# Design review: a nanobody against a Roseburia anti-sigma factor antagonist

The starting design is a nanobody that lays its CDR3 along a strand of the target, an anti-sigma factor antagonist from Roseburia, and rests its framework against a neighboring helix. All structures here are computed, and every effect on binding is an estimate that no experiment has tested.

Target sequence: MEAAYRKEADCMIVPMPREVDHHVAGNMSREIDLLAESWHVHRIVFDFAGTDFMDSSGIGILIGRKKTMDMHAGKVTAVNLGERVYKIFEKSGLFQIISLEEEEK

Starting binder sequence: EVQLVESGGGLVQPGGSLRLSCAASGFGINGDPYSWVRQAPGKGLEWIGRIESSGSTSYNPSLKSLVTISRDNSKNTLYLQMNSLRAEDTATYYCAREIYEKLPDGIVARIYWGQGTTVTVSS

Folding the sequences together gives this model.
């Protein structure tokens, strides 16, 4: 399964798969790191519109990329959380380090 | 069959040099940009450098004096030359094909990875 990453200005948009687990986490982490470096992005937006589930491996993707972006004064946000993913963010404490992007511009 | 295959890894002494290859089959390498990246055991991914479809190169500033990326279109092969190797250069090295599609409001990228080749720098 191929992920299609989008660059808009200095922002990278990462479409998360239906299930974010150990099967995809290593490959996604490598791809995000490669593109963030070569695109010199200042913001990564994780898009959960198509995501039904995320385990500890998926949480690791988010934490790892937040850690990297913090080193460059960058930003990591999330959008389009469904109910199950929202609960996972709450239970794992992810909202303390990753903010939701507002719908209003 | 479409493949990217890295080779040239192995054991090398500190101070030595090594050239890694990334051979493509099923497509031509002169149409897309390519990156070399590496991952040391237990560490995150480190980007080494990139060669554009034009042949222009750019490098990780911390590695720039030690590495060179080149392309041989007649052999459909991408190379990573590494010099003055140190123990900290021990890693699995990957080449990555970057496929871009331009859209009116941005760029979409897909990444195709080779399987990697392992370099061990040890005396």

Residues are numbered sequentially along each chain, not by an antibody scheme. Binder I107 and A109 form backbone hydrogen bonds with target K7 and Y5, while binder R110 makes a salt bridge with target E2. Binder S35, L45, W47, Y100, I111 and W113 cover the target helix from R30 to W39, including its hydrophobic L34 and L35. Binder D105 sits near a like charge, target E8.

## V108E

Binder V108, in CDR3, lies against target A4 and R6. The V108E variant's predicted affinity is higher than that of the starting design, so it becomes the parent sequence, the base for further changes.

Glutamate keeps the same neighbors, and binder L103 now also meets target R6. An acid beside arginine is reasonable chemistry, but no salt bridge appears, so the gain may instead reflect how the loop settles.

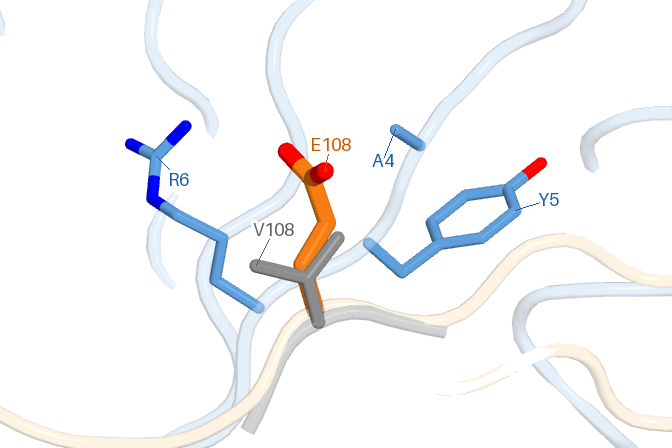
V108E beside target A4, Y5 and R6, with the old side chain in gray, the new one in orange and target residues in blue. Here and below, any dashes link polar atoms that lie close in one sampled model; the text follows the consensus of the predictions, so the two can differ.

## I107D

Binder I107 pairs its backbone with target K7 and rests its side chain against K7 and W39. After I107D, the binder is predicted to hold the target far more loosely than the parent sequence does, and the change is dropped.

The candidate cannot be placed reliably on the target. Although lysine might attract an acid, aspartate probably suits the hydrocarbon stem of K7 and the ring of W39 poorly.

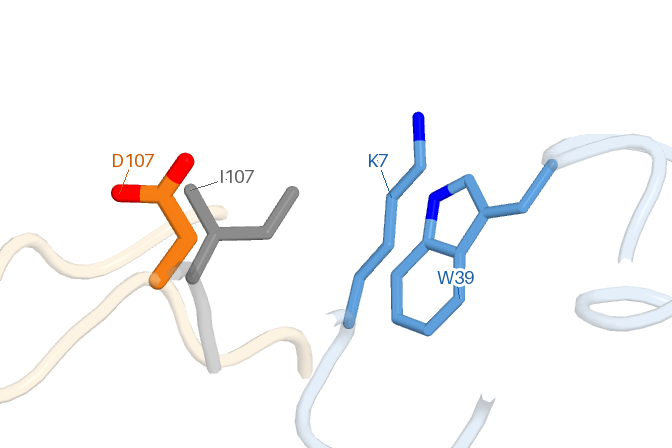
I107D beside target K7 and W39.

## A96R

Binder A96, at the base of CDR3, only grazes target L34. In the prediction, A96R seems to hurt binding badly, so alanine stays.

No dependable binding arrangement emerges. A plausible reading is that a long, charged side chain has too little room where the binder meets the hydrophobic part of the helix.

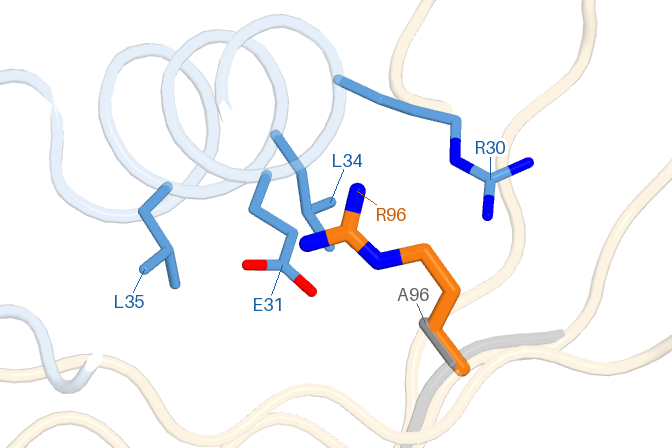
A96R, laid onto the parent sequence's pose, with target R30, E31, L34 and L35.

## S35L and I107Q

Binder S35, in CDR1, makes light contact with target L34, while binder I107 lies along target K7 and W39. With S35L and I107Q, modeled affinity is far lower than that of the parent sequence, and neither change is kept.

The position of the binder becomes uncertain. Leucine may crowd the helix, or glutamine may be too polar for its surroundings, but this candidate cannot separate the two.

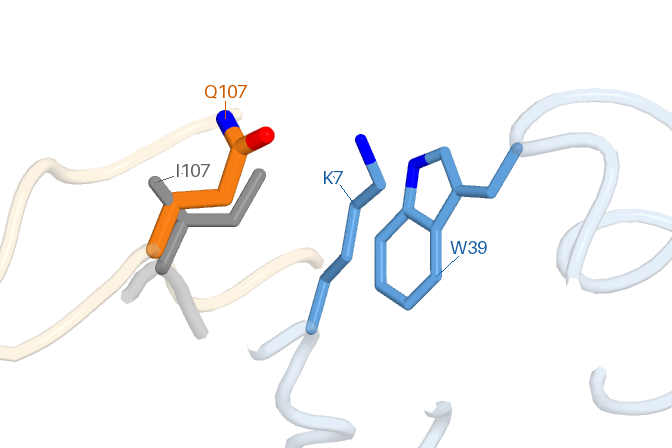
I107Q beside target K7 and W39.

## G106N

Binder G106, in CDR3, brushes target K7. After G106N, the binder is expected to grip more loosely than the parent sequence, which keeps its glycine.

The modeled complex is too uncertain to supply an explanation from contacts. Glycine may allow a loop shape that is harder to reach with a side chain present.

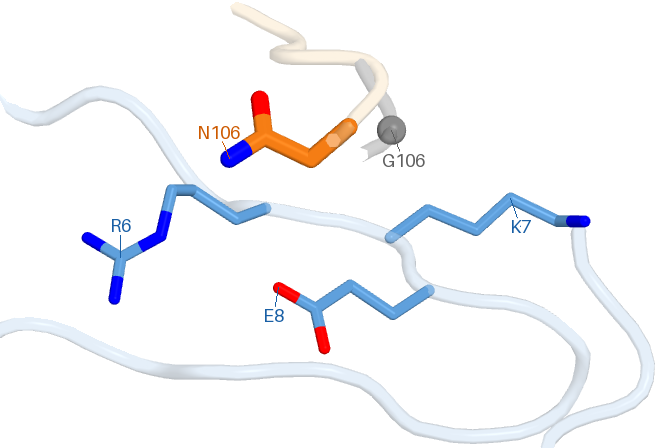
G106N near target R6, K7 and E8.

## I111V

Binder I111, in CDR3, sits against E31, L34 and L35 on the target helix. As modeled, I111V seems to help binding, and it joins the parent sequence.

Valine touches the same residues with one carbon fewer. Elsewhere, binder R50 reaches target S38, and binder E98 meets target L35 and hydrogen-bonds to S38. The smaller side chain may let this face of the binder settle closer to the helix.

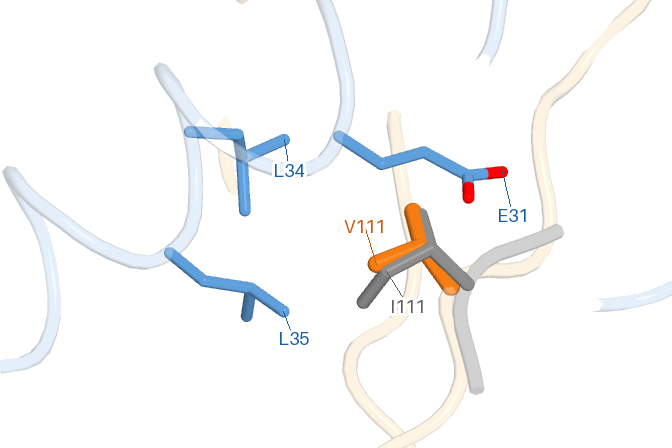
I111V against target E31, L34 and L35.

## E98L and R110T

In CDR3, binder E98 contacts target L35 and hydrogen-bonds to S38, while binder R110 lies against target E2 and A4. The candidate with E98L and R110T has lower predicted affinity than the parent sequence and is set aside.

Leucine only skims target L34 and L35, and threonine retains E2 but not A4. Either the missing hydrogen bond or the shorter reach at position 110 could account for the decline.

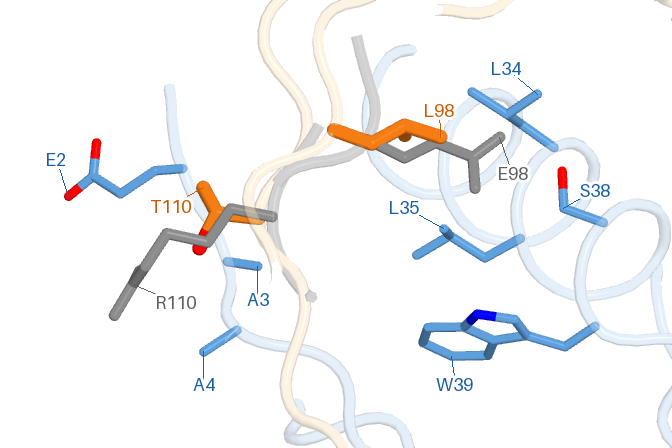
R110T and E98L with target E2, A4, L34, L35 and S38.

## E98L and G106Y

Here the change at binder E98, the partner of target L35 and S38, comes with one at binder G106, which just reaches target K7. After E98L and G106Y, the computed hold is looser than that of the parent sequence, so both are discarded.

Tyrosine finds target R6 and E8, and leucine meets L34. However, the hydrogen bond from position 98 to target S38 disappears, as does binder R50's packing there. The added surface apparently fails to compensate, though either change could be responsible.

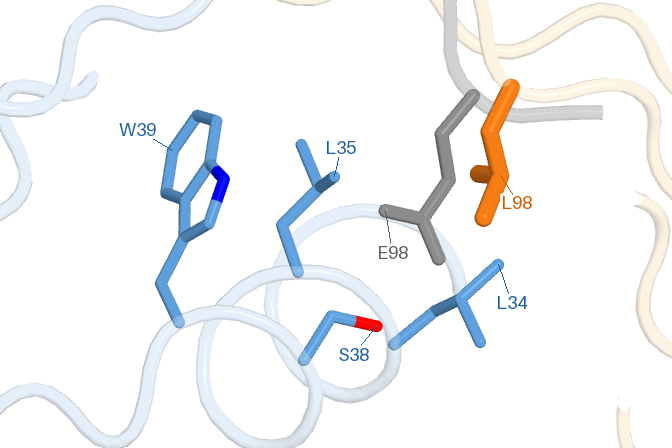
E98L near target L34, L35, S38 and W39.

## S58D and Y100W

Binder S58, in CDR2, has no consistent target partner, while binder Y100, in CDR3, leans on target W39 and hydrogen-bonds to it. Together, S58D and Y100W are predicted to help binding greatly, and both enter the parent sequence.

Aspartate forms a hydrogen bond with target H40, and tryptophan lies against W39 without the former hydrogen bond. Binder W47 gains contact with target S38 and H40, binder R50 trades packing against S38 for a hydrogen bond to its backbone, and binder A109 leaves target L35. The pair appears to secure the end of the helix, although this candidate alone cannot divide the credit.

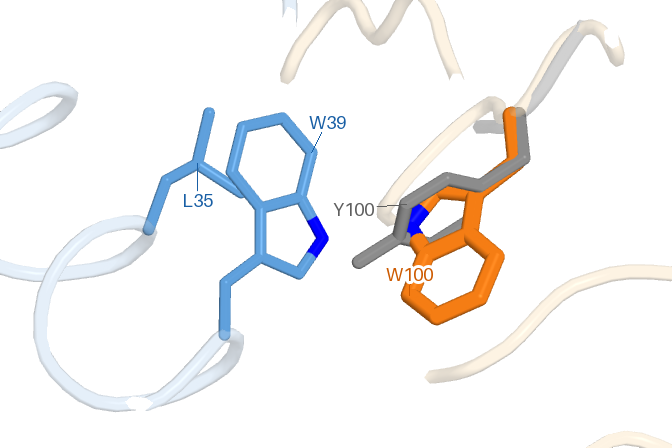
Y100W beside target L35 and W39.

## D58Y and I107V

Binder D58 now hydrogen-bonds to target H40, and binder I107 holds target K7 through backbone and side chain. With D58Y and I107V, expected affinity falls far below that of the parent sequence, which stays as it is.

Valine preserves the K7 contacts, whereas tyrosine finds no lasting partner and binder W47 loses target S38 and H40. That pattern points toward position 58, without ruling out a cost from valine.

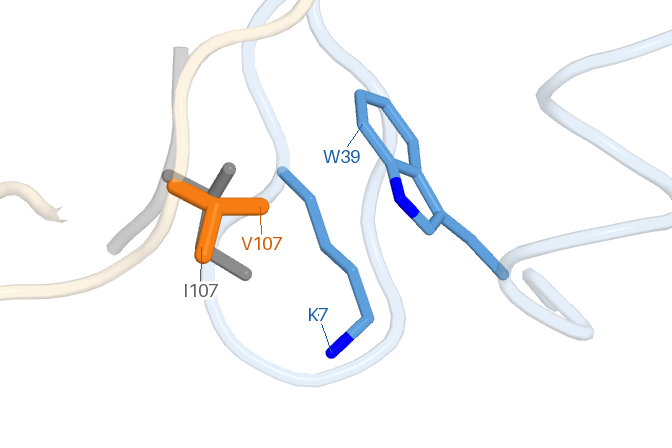
I107V beside target K7 and W39.

## W100Y

Binder W100 rests against target W39, and W100Y restores the original tyrosine while leaving D58 in place. After this change, the binder is predicted to hold on more loosely than the parent sequence does, so tryptophan stays.

Tyrosine still contacts W39 and even recovers its hydrogen bond. The comparison isolates a contribution from tryptophan, whose broader ring is probably worth more here than that polar contact.

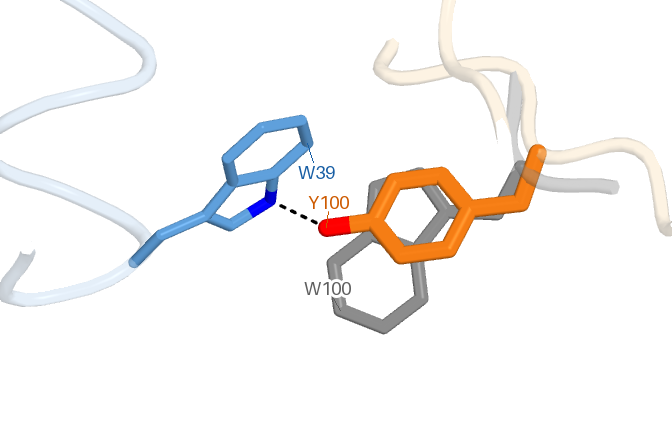
W100Y beside target W39.

## D58Q and G106Q

Binder D58 bonds to target H40, while binder G106 sits at the fringe of target K7. In the model, D58Q with G106Q seems to hurt binding severely, and the pair is not carried forward.

Q106 reaches target R6, and binder I107 and A109 regain target W39 and L35, respectively. Q58, however, has no stable contact, binder W47 parts from target S38 and H40, and binder R50 loses its bond to the S38 backbone. Loosening at the helix end is a likely cause, though removing the loop's glycine may add to it.

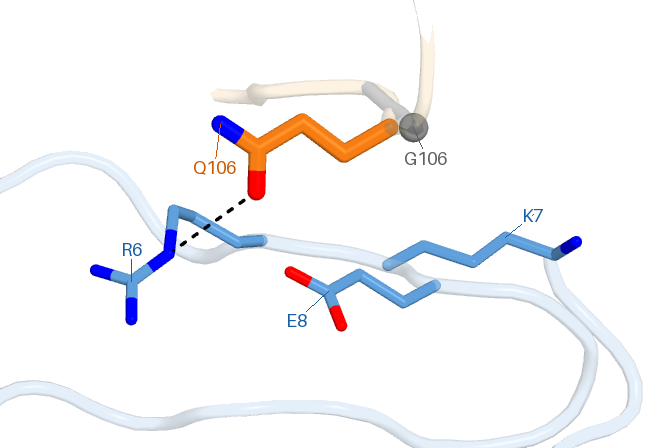
G106Q near target R6, K7 and E8.

## I107Y

Binder I107 lies against target K7 and pairs with its backbone. The I107Y variant's computed affinity is about the same as that of the parent sequence, and isoleucine is retained.

Tyrosine gives up the K7 contacts and only brushes R6, but binder R50 gains packing against target S38 and binder E98 gains a hydrogen bond to target W39. These may offset the loss, which suggests that the backbone bond at position 107 is not indispensable.

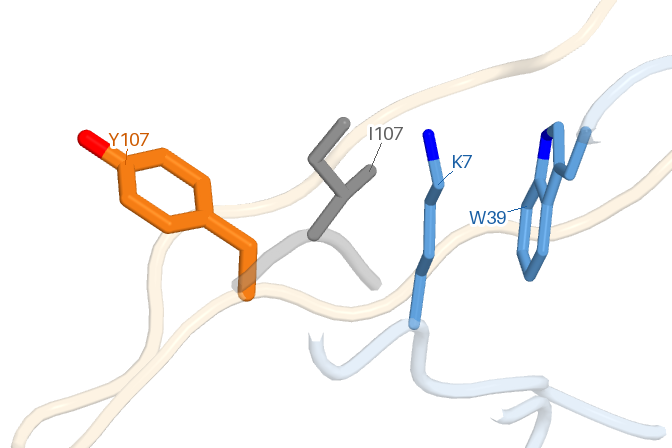
I107Y beside target K7 and W39.

## D58T

Binder D58, the hydrogen-bond partner of target H40, is changed on its own. After D58T, the modeled grip is looser than that of the parent sequence, so aspartate remains.

Threonine makes no persistent contact, and binder W47 loses H40, although binder R50 and I107 gain packing against target S38 and W39, respectively. Serine, tyrosine and glutamine also fail to engage H40, so aspartate's particular charge and reach probably matter more than polarity alone.

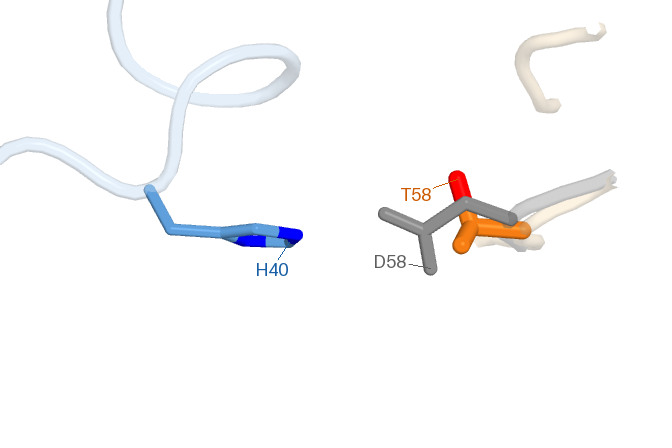
D58T near target H40.

## R110F

In this parent sequence, binder R110 forms a salt bridge with target E2 and touches A4. R110F is predicted to hurt binding sharply and is dropped.

Phenylalanine spreads over target E2, A3 and A4 but cannot pair with a charge. A nonpolar ring seems a poor substitute for arginine beside this acidic residue, even when it makes contact.

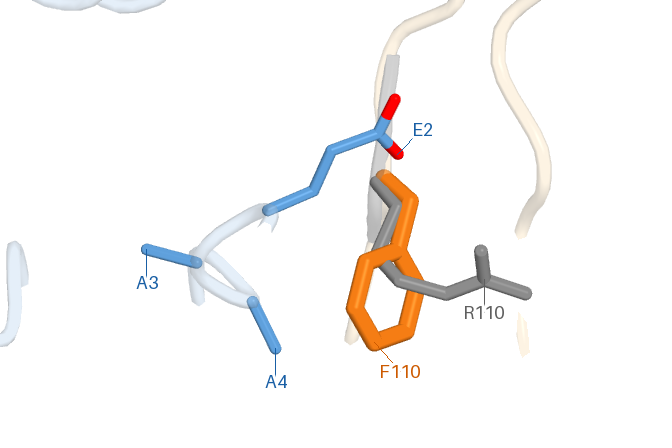
R110F against target E2, A3 and A4.

## E98L

Binder E98 still contacts target L35 and hydrogen-bonds to S38. With E98L alone, predicted affinity is far lower than that of the parent sequence, which keeps glutamate.

Leucine makes only glancing contact with target L34 and L35. Binder W47 also loses target S38 and H40, and binder R50 loses a hydrogen bond to S38. Glutamate thus appears to support a wider polar network, which may also explain the earlier paired changes containing E98L.

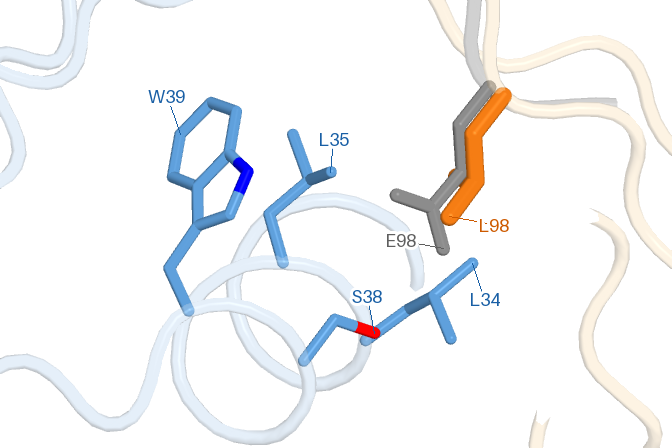
E98L with target L34, L35, S38 and W39.

## E108L

Binder E108 rests against target A4 in the current complex. After E108L, the binder is expected to hold on about as tightly as the parent sequence does, and glutamate stays.

Leucine touches both target A4 and R6. Since an uncharged side chain serves about equally well, the earlier gain over valine is unlikely to depend on charge. Greater length or the absence of branching next to the backbone could matter, but the contacts do not settle it.

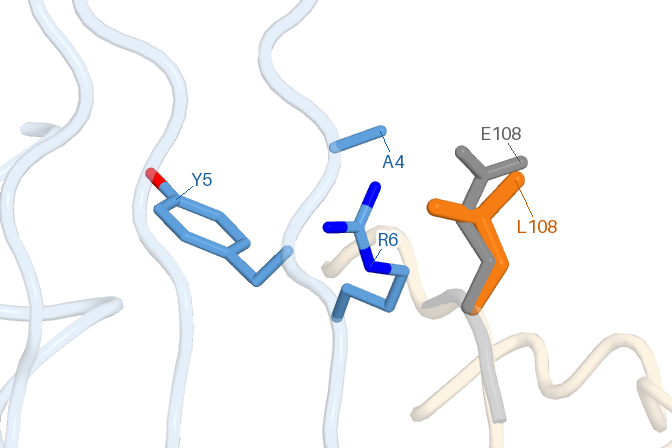
E108L beside target A4, Y5 and R6.

## A109Y and V111Y

Binder A109 pairs its backbone with target Y5 and touches W39, while binder V111 meets target E31 and L35. As computed, A109Y with V111Y seems to hurt binding heavily, and neither is adopted.

The candidate has no trustworthy placement on the target. Large rings probably overfill the space between CDR3 and the helix, though either change alone might be enough to cause this.

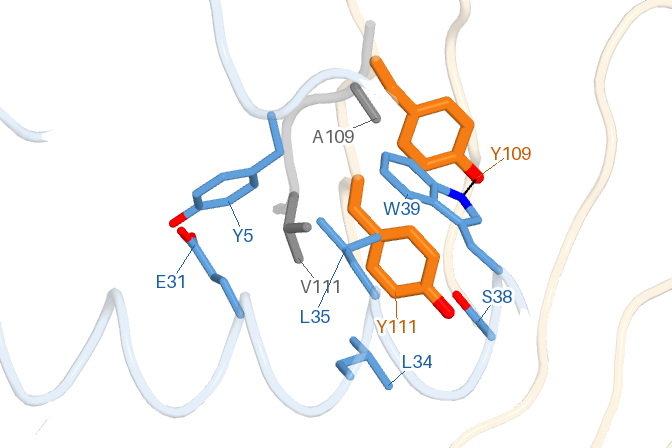
A109Y and V111Y among target Y5, E31, L34, L35, S38 and W39.

## The design with S58D, Y100W, V108E and I111V

The best design overall carries S58D, Y100W, V108E and I111V. Its predicted binding is far better than that of the starting design, and its interface is modeled with confidence.

Final binder sequence: EVQLVESGGGLVQPGGSLRLSCAASGFGINGDPYSWVRQAPGKGLEWIGRIESSGSTDYNPSLKSLVTISRDNSKNTLYLQMNSLRAEDTATYYCAREIWEKLPDGIEARVYWGQGTTVTVSS

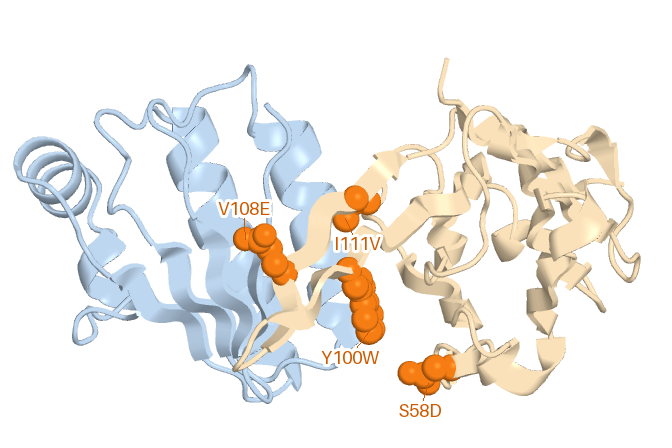
The whole final complex, with the target in pale blue, the binder in pale orange and side chains that differ from the start as orange spheres.

## What the predictions favor

The predictions favor a binder that pairs its CDR3 backbone with the target strand at Y5 and K7 while covering the helix around L34 with binder S35, V37, L45 and W113. At the helix end, they favor aspartate at binder position 58 for target H40, glutamate at 98 alongside R50 for target S38, and tryptophan at 100 for target W39, with binder W47 lying across target E37, S38 and H40. Arginine at 110 suits target E2, and a compact valine at 111 suits E31 and L35.

There is some freedom at binder position 108, where glutamate and leucine fare alike, and at 107, which accepts isoleucine or tyrosine but not aspartate. The models argue against trading the charged side chains at 58, 98 or 110 for neutral ones. They also favor keeping binder A96 and G106 small and, on the weaker evidence of paired changes, avoiding bulk at 35, 109 and 111.